The target is a glutaredoxin-like protein from Oceanobacillus, possibly a single domain of it, and the binder is a nanobody.

Target sequence: MSKNNVWVYISEDNKDCERVLNLLDKKNVPYEVKNVTKHPENKKEMQKHGIYGTPATFIGDENNLILGYQEEKLNLMLGVLDKNYLLNTDADPDA

Starting nanobody: EVQLVESGGGVVQPGGSLRLSCVASRIISSLIYMAWYRQTPGNQRDWLATISSSGRTNYADSVKGRFTVSRDNAKNTVYLQMNSLRPEDTALYYCRDKTYGYWGQGTLVTVSS

The two are predicted to dock like this:
Amino acid sequence: MSKNNVWVYISEDNKDCERVLNLLDKKNVPYEVKNVTKHPENKKEMQKHGIYGTPATFIGDENNLILGYQEEKLNLMLGVLDKNYLLNTDADPDA
Amino acid sequence: EVQLVESGGGVVQPGGSLRLSCVASRIISSLIYMAWYRQTPGNQRDWLATISSSGRTNYADSVKGRFTVSRDNAKNTVYLQMNSLRPEDTALYYCRDKTYGYWGQGTLVTVSS
């Protein structure tokens, strides 16, 4: 699986879902949208992860989950992904 | 299934204006979280602007002040007014339904002298 894969479970008429998607767009992060209001298969998938509320944002893989609109955590996780890539390439003492 | 169809693209001189339209094939008035993106060959789609169902808008810094997104719910249509166009605005422009994740097919805008 790609470590840069981002997907978000969202519901209709949820302002926090809007806020997460806006943050991802402003950061120009590609993401997949999984609407749970009109797609019961997405709701079942989310609930199998033990998640019963939206938004639920996965960053990189299914182990990196952020529930709700947590701006600082979202910025940190998205920035840490980019920073860790840069640090790993720049901080290699053999490079 | 919802289909989105962009139109209004074309060739325009630098400094010119174009108005893009995105028409939904089904009624979307009970949604909607719509956005515009653009893409040049070999690159990812870049986000440009978002409009919510309440009419609240957000813009990328690269287009703020030059582009305006608007909507007409009676026509199931979202617009992108593009002013002061520059050669770097040349791209394939897409609308997206962010509530369900649908993409349009794109409309080409070419800005050349």
């Amino acid at each position: 699986m790609s470590k840069n894969n981002v997907w978000v479970y969202i519901s209709e008429d949820n302002k926090d879902c809007e806020r997460v998607l806006n943050l991802l767009d402003k950061k120009n992060v590609p993401y997949e949208v999984k609407n749970v209001t009109k797609h019961p298969e997405n709701k079942k998938e989310m609930q199998k992860h033990g998640i019963y509320g939206t938004p639920a944002t996965f960053i990189g893989d299914e182990n990196n989950l952020i529930l709700g609109y947590q701006e600082e955590k979202l910025n940190l996780m998205l920035g840490v992904l980019d920073k860790n890539y840069l640090l790993n390439t720049d901080a290699d003492p053999d490079a | 299934e919802v289909q989105l169809v962009e139109s209004g693209g074309g060739v325009v001189q630098p400094g010119g204006s174009l108005r893009l339209s995105c028409v939904a094939s089904r009624i979307i008035s009970s949604l909607i979280y719509m956005a515009w993106y653009r893409q040049t060959p070999g690159n990812q789609r870049d986000w440009l602007a978002t409009i919510s169902s309440s009419g609240r808008t957000n813009y990328a810094d690269s287009v703020k002040g030059r582009f305006t997104v608007s909507r007409d719910n009676a026509k199931n249509t979202v617009y992108l007014q593009m002013n002061s166009l520059r050669p770097e605005d040349t791209a394939l422009y897409y609308c997206r339904d962010k509530t369900y994740g649908y993409w349009g097919q794109g409309t080409l805008v070419t800005v050349s002298s």

The site spans a helical face (Lys15, Glu18, Leu21, Asn22, Asp25, Lys26), strand residues (Ile10, Tyr31, Val33, Asn35) and loop residues (Glu12, Asn28, Pro30, Lys38, His39). All substitutions are in the nanobody, which is numbered sequentially rather than by an antibody scheme. The structures are predictions, and each binding outcome is computed from them, not measured.

## Variant 1

Introduce threonine 99 to leucine in CDR3, and the prediction is an improvement in binding. The backbone hydrogen bond to target Asn35 remains, and leucine adds packing against target Glu12. That extra contact plausibly outweighs the lost hydrogen bond between binder Asp46 and target Asn28. Leu99 carries forward.

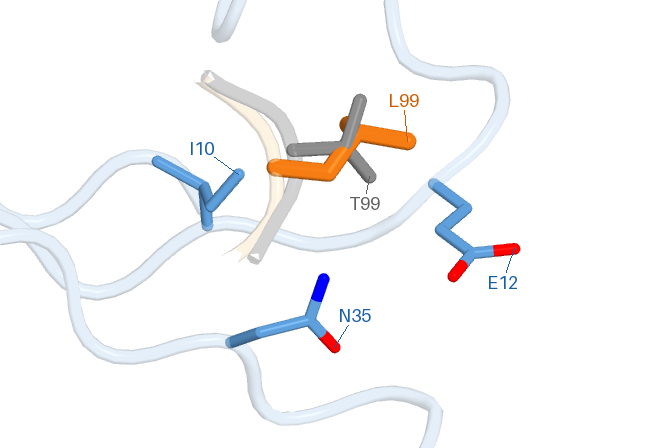
Threonine 99 to leucine beside target Ile10, Glu12 and Asn35, with the old side chain gray, the new one orange and target residues blue. Dashes in these pictures mark polar contacts in a single prediction; a bond that most other predictions lack is treated as absent in the text.

## Variant 2

Given leucine 99 to methionine and tyrosine 100 to glutamate in CDR3, the variant is expected to bind better than the best design so far. Flexible Met99 reaches target Ile10 as well as Glu12. Glu100 trades tyrosine's packing and Glu12 hydrogen bond for a hydrogen bond to target His39, despite sitting near the like-charged Glu12. Binder Arg56 also gains a salt bridge to target Glu18. Both substitutions carry forward, their contributions unresolved.

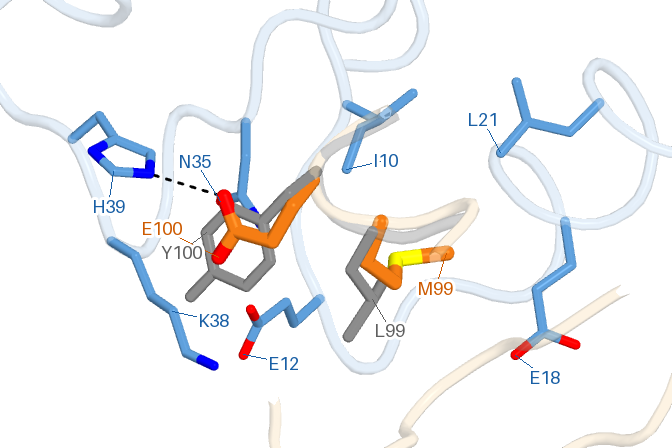
Leucine 99 to methionine and tyrosine 100 to glutamate, with target Ile10, Glu12, Asn35, Lys38 and His39.

## Variant 3

With glycine 101 to alanine in CDR3, the modelled binder holds the target far less tightly. Glycine only grazes target Val33, and alanine makes no lasting contact. However, binder Tyr37 and Arg96 both lose their bonds to target Tyr31, suggesting that the loop needs glycine's small size or backbone freedom.

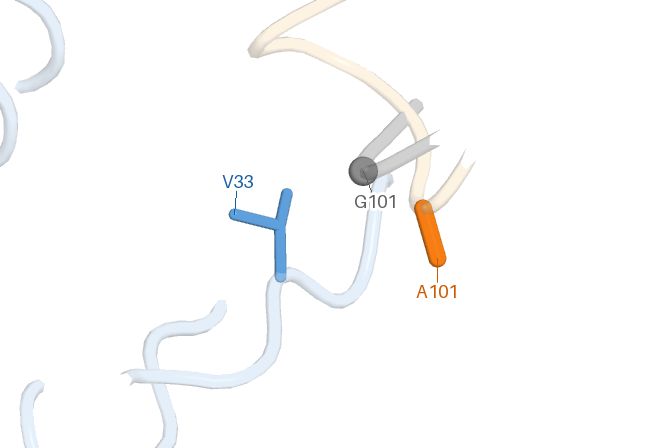
Glycine 101 to alanine near target Val33.

## Variant 4

When isoleucine 32 to arginine (CDR1) and arginine 96 to tyrosine (CDR3) are introduced, predicted binding is greatly weakened. Arg32 swaps packing on target Glu12 for a salt bridge to target Asp13. Tyr96 still packs on target Tyr31 but loses the hydrogen bond to its backbone, and binder Tyr37 loses its Tyr31 bond too. The new charge pair apparently cannot compensate.

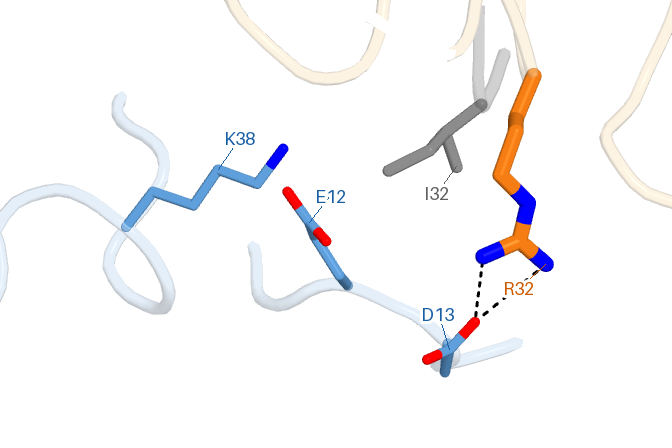
Isoleucine 32 to arginine, with target Glu12, Asp13 and Lys38.

## Variant 5

Introduce arginine 96 to valine alone, and the result is a large predicted decline in binding. Valine is short, has no side-chain donor and makes no sustained contact, whereas arginine both packs on and hydrogen-bonds to target Tyr31. Binder Tyr37 again loses its bond to that residue.

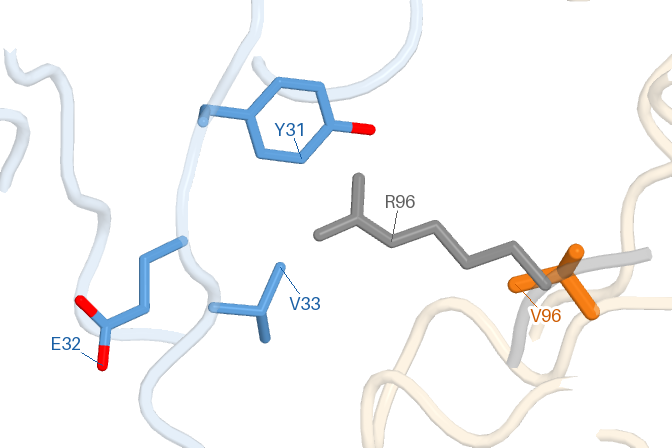
Arginine 96 to valine, with target Tyr31, Glu32 and Val33.

## Variant 6

Given isoleucine 28 to asparagine in CDR1, the variant is expected to roughly equal the best design so far. Isoleucine merely brushes target Lys38 and asparagine has no regular partner, so little seems to be at stake. Ile28 stays.

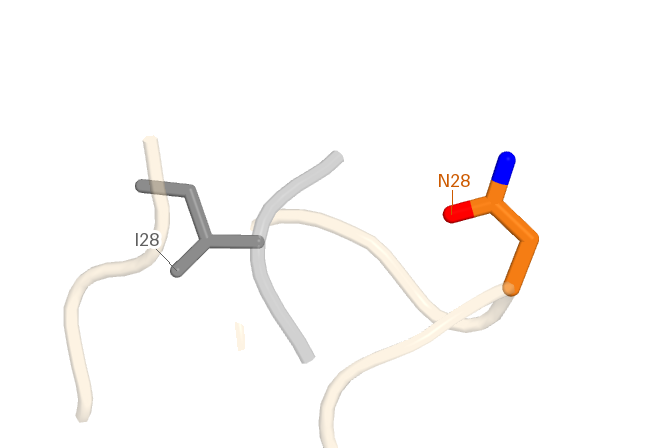
Isoleucine 28 to asparagine, with the old binder laid onto the new pose and no target residue close enough to draw.

## Variant 7

With arginine 96 to lysine and tyrosine 102 to phenylalanine in CDR3, the binder is predicted to bind much less tightly. The pose shifts, and Lys96 leaves target Tyr31 for a salt bridge to target Asp94. Neither residue at binder position 102 keeps a target contact. Positive charge alone may not replace arginine's broad guanidinium group, though the substitutions are not separated.

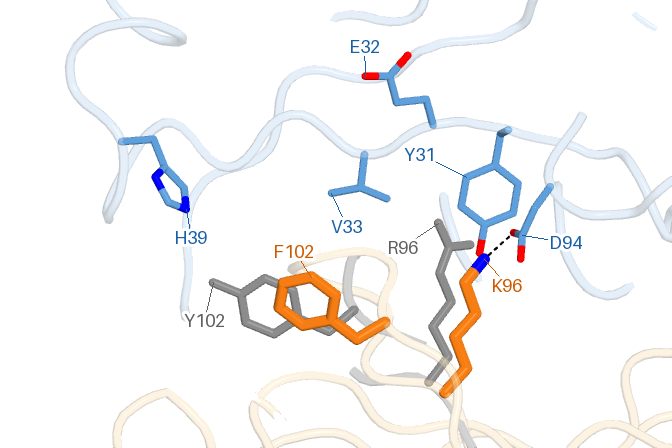
Arginine 96 to lysine and tyrosine 102 to phenylalanine, with target Tyr31, Val33, His39 and Asp94.

## Variant 8

When arginine 56 to phenylalanine (CDR2) and lysine 98 to isoleucine (CDR3) are introduced, computed binding is weakened. Phe56 packs on target Glu18 and Asn22, and Ile98 on target Leu21 and Tyr31. The salt bridges to Glu18 and target Asp25 disappear, as does lysine's hydrogen bond to Asn22. Nonpolar packing seems a poor exchange on this charged helix.

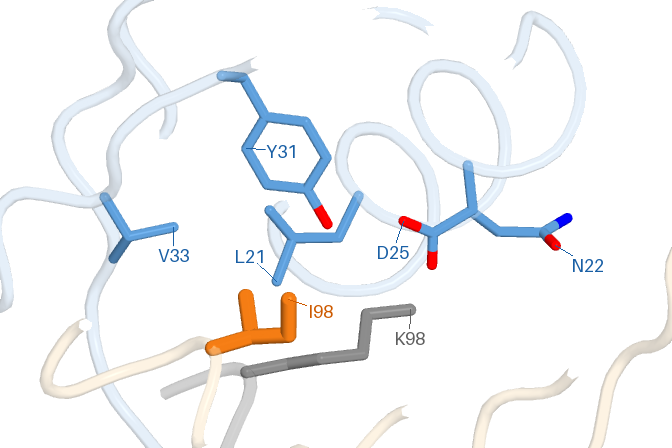
Lysine 98 to isoleucine, with target Leu21, Asn22, Asp25 and Tyr31.

## Variant 9

Introduce arginine 56 to histidine and lysine 98 to leucine, and predicted binding falls steeply. The same two salt bridges go, this time with almost nothing in return: His56 finds no stable partner, and Leu98 only skims the target around Leu21 and Asp25.

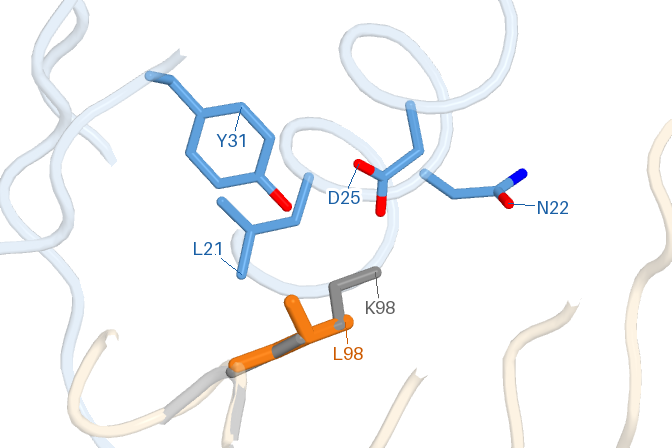
Lysine 98 to leucine, with target Leu21, Asn22, Asp25 and Tyr31.

## Variant 10

Given arginine 96 to tryptophan and lysine 98 to methionine, the variant is expected to fall far short of the best design so far. Trp96 packs on and hydrogen-bonds to target Tyr31, but arginine's bond to that residue's backbone is gone, as is the Tyr31 bond from binder Tyr37. Met98 retains packing on target Leu21 without lysine's polar contacts.

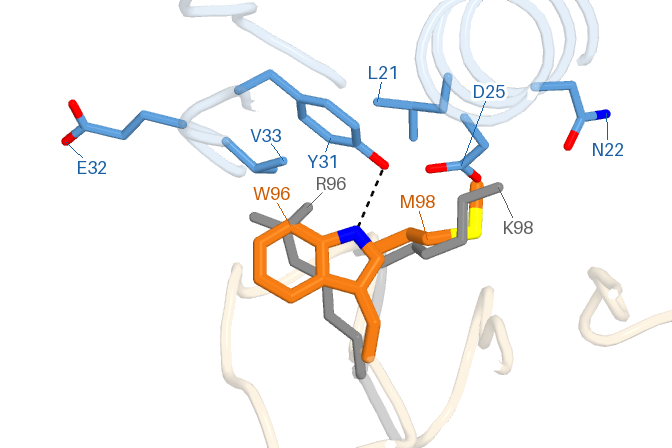
Arginine 96 to tryptophan and lysine 98 to methionine, with target Leu21, Asn22, Asp25 and Tyr31.

## Variant 11

With isoleucine 32 to tyrosine and arginine 96 to tryptophan, the modelled binder binds far less tightly. Tyr32 extends its packing from target Glu12 to Asp13 and hydrogen-bonds to the Asp13 backbone and target Glu18. But the pose shifts, Trp96 has no lasting contact, and binder Tyr37 releases target Asp25 and Tyr31. These central losses probably outweigh the CDR1 gains.

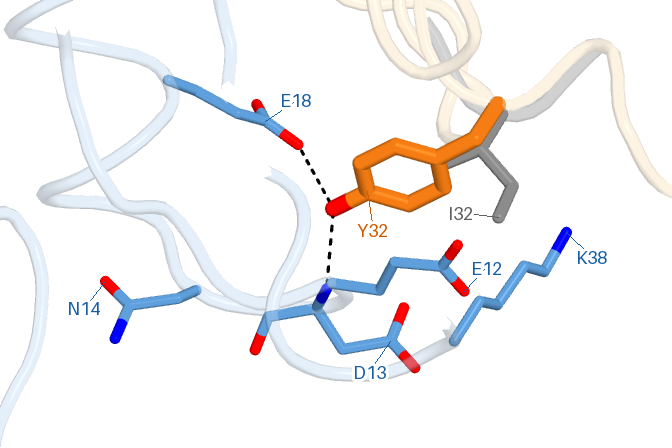
Isoleucine 32 to tyrosine, with target Glu12, Asp13 and Glu18.

## Variant 12

When lysine 98 to methionine is introduced alone, predicted binding is weakened. Methionine packs on target Tyr31 instead of Leu21, and it replaces neither the hydrogen bond to target Asn22 nor the salt bridge to Asp25. Since the two side chains are similar in length, lysine's charged tip is the likely difference.

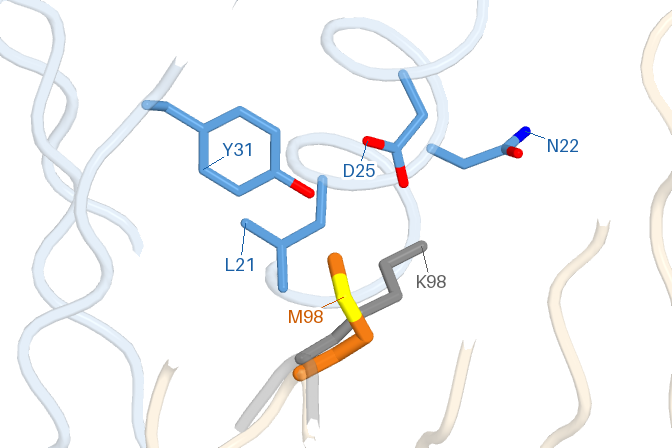
Lysine 98 to methionine, with target Leu21, Asn22, Asp25 and Tyr31.

## Variant 13

Introduce arginine 56 to glutamate and arginine 96 to lysine, and the prediction is a decline in binding. The charge reversal moves the salt bridge of binder position 56 from target Glu18 to Lys15. Lys96 hardly reaches target Tyr31, the likelier cost given the other replacements of Arg96.

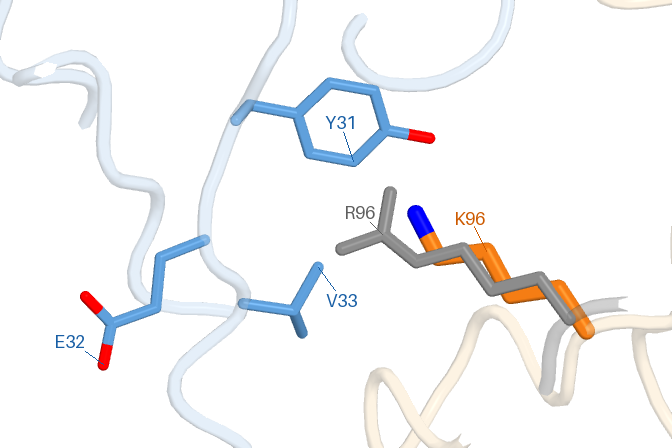
Arginine 96 to lysine, with target Tyr31, Glu32 and Val33.

## Variant 14

Given arginine 96 to leucine, the variant is expected to fall short of the best design so far. Like valine, leucine fails to engage target Tyr31, and binder Tyr37 lets go of target Asp25. New contacts from binder Thr50, Asn58 and Tyr59 to the target helix apparently do not cover the loss.

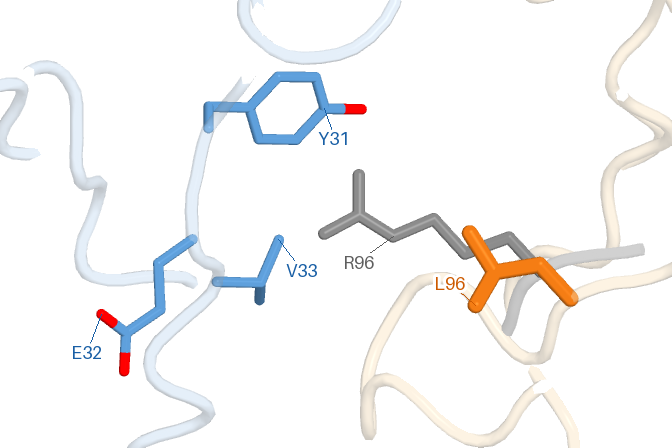
Arginine 96 to leucine, with target Tyr31, Glu32 and Val33.

## Variant 15

With tyrosine 33 to lysine (CDR1) and lysine 98 to tyrosine, the binder is predicted to bind much less tightly. Lys33 gives up tyrosine's contacts with target Glu18 and Asn22. Tyr98 packs on target Leu21 and hydrogen-bonds to the Asn22 backbone, but it cannot form the salt bridge to Asp25.

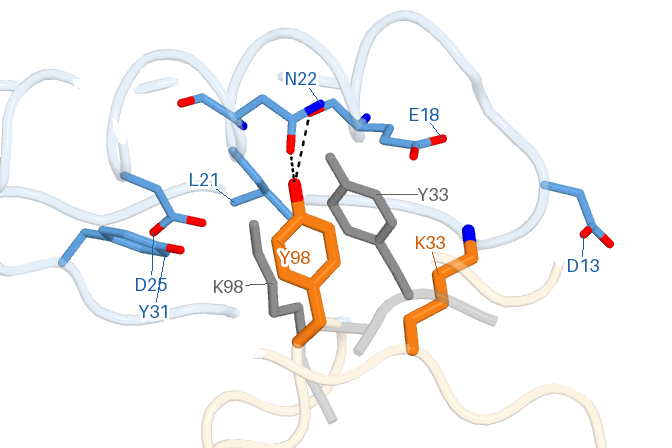
Tyrosine 33 to lysine and lysine 98 to tyrosine, with target Glu18, Leu21, Asn22 and Asp25.

## Variant 16

When serine 30 to proline is introduced in CDR1, computed binding is essentially unchanged. A glancing contact with target Lys38 disappears, as does the packing of binder Ile32 on target Glu12, suggesting that neither contributes much. Ser30 stays.

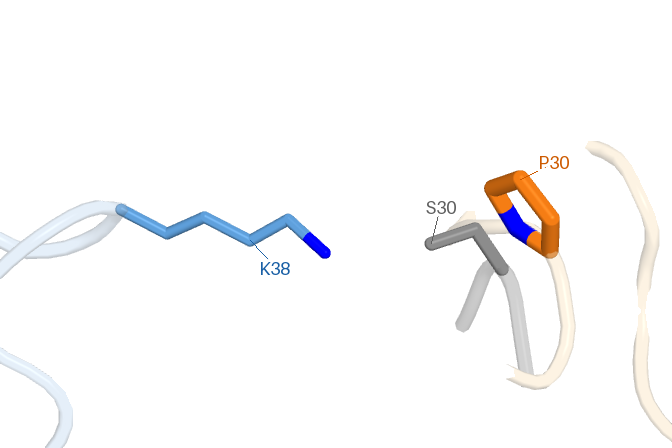
Serine 30 to proline near target Lys38.

## Variant 17

Introduce tyrosine 33 to asparagine and serine 54 to aspartate (CDR2), and predicted binding improves. The smaller Asn33 keeps packing on target Glu18 but drops the hydrogen bond to Asn22. Asp54 forms a salt bridge to target Lys15, where serine had no partner. Binder Ser53 now hydrogen-bonds to Glu18, while binder Arg56 loses its salt bridge there. The pair may fit the helix better, and both substitutions carry forward.

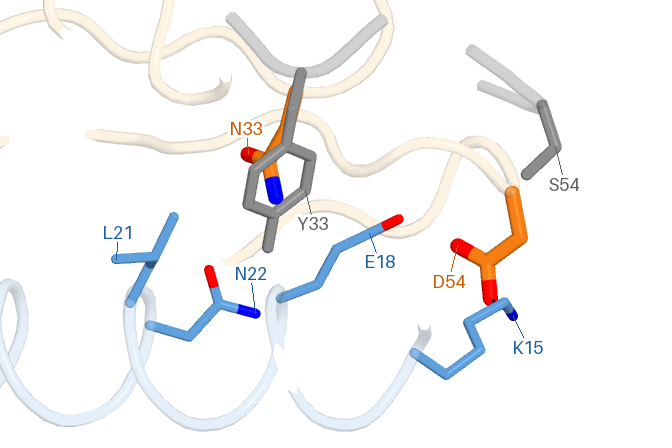
Tyrosine 33 to asparagine and serine 54 to aspartate, with target Lys15, Glu18, Leu21 and Asn22.

## Variant 18

Given glutamate 100 to aspartate, the variant is expected to bind less well than the best design so far. By now Glu100 also forms a salt bridge to target Lys38. Aspartate keeps that bridge and avoids the like-charged target Glu12, but it loses the hydrogen bond to target His39, probably because it is one carbon shorter.

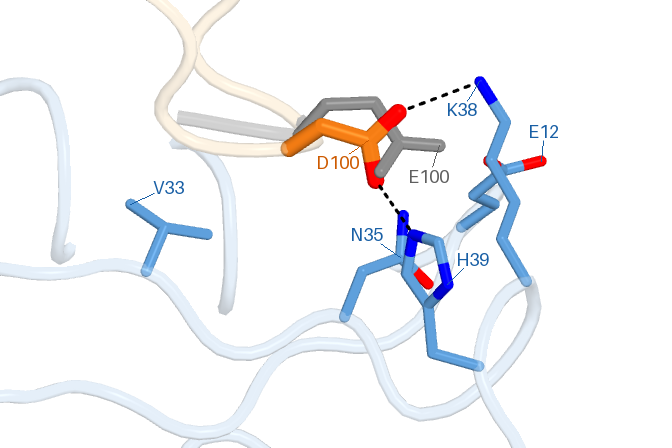
Glutamate 100 to aspartate, with target Glu12, Asn35, Lys38 and His39.

## What the target wants

The best design overall is variant 17, which differs from the start by Asn33, Asp54, Met99 and Glu100. It is predicted to bind far better than the starting nanobody, with a confidently modelled interface.

Final sequence: EVQLVESGGGVVQPGGSLRLSCVASRIISSLINMAWYRQTPGNQRDWLATISSDGRTNYADSVKGRFTVSRDNAKNTVYLQMNSLRPEDTALYYCRDKMEGYWGQGTLVTVSS

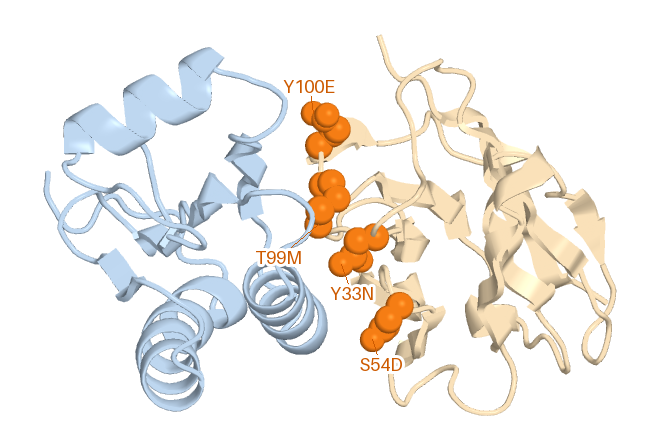
The whole final complex, with the target pale blue, the binder pale orange and side chains that differ from the start as orange spheres.

At the center, the predictions favor binder Arg96 to pack on and hydrogen-bond to target Tyr31, and binder Lys98 to lie against target Leu21 while reaching Asn22 and Asp25. The nanobody framework supports them, with Tyr37 bonding to target Asp25 and Tyr31, and Trp47 packing on Asp25 and Lys26.

Around that center, the predictions favor a longer nonpolar side chain at binder position 99, against target Ile10 and Glu12, and glutamate at 100, long enough to reach both target Lys38 and His39. They also favor Asn33 together with Asp54, facing target Glu18 and Lys15. Binder positions 28 and 30 tolerate the substitutions tried.

The predictions argue against replacing the binder's Arg96, removing the charge of Lys98, enlarging Gly101 or shortening Glu100. New contacts elsewhere do not rescue any variant that gives up Arg96 or Lys98.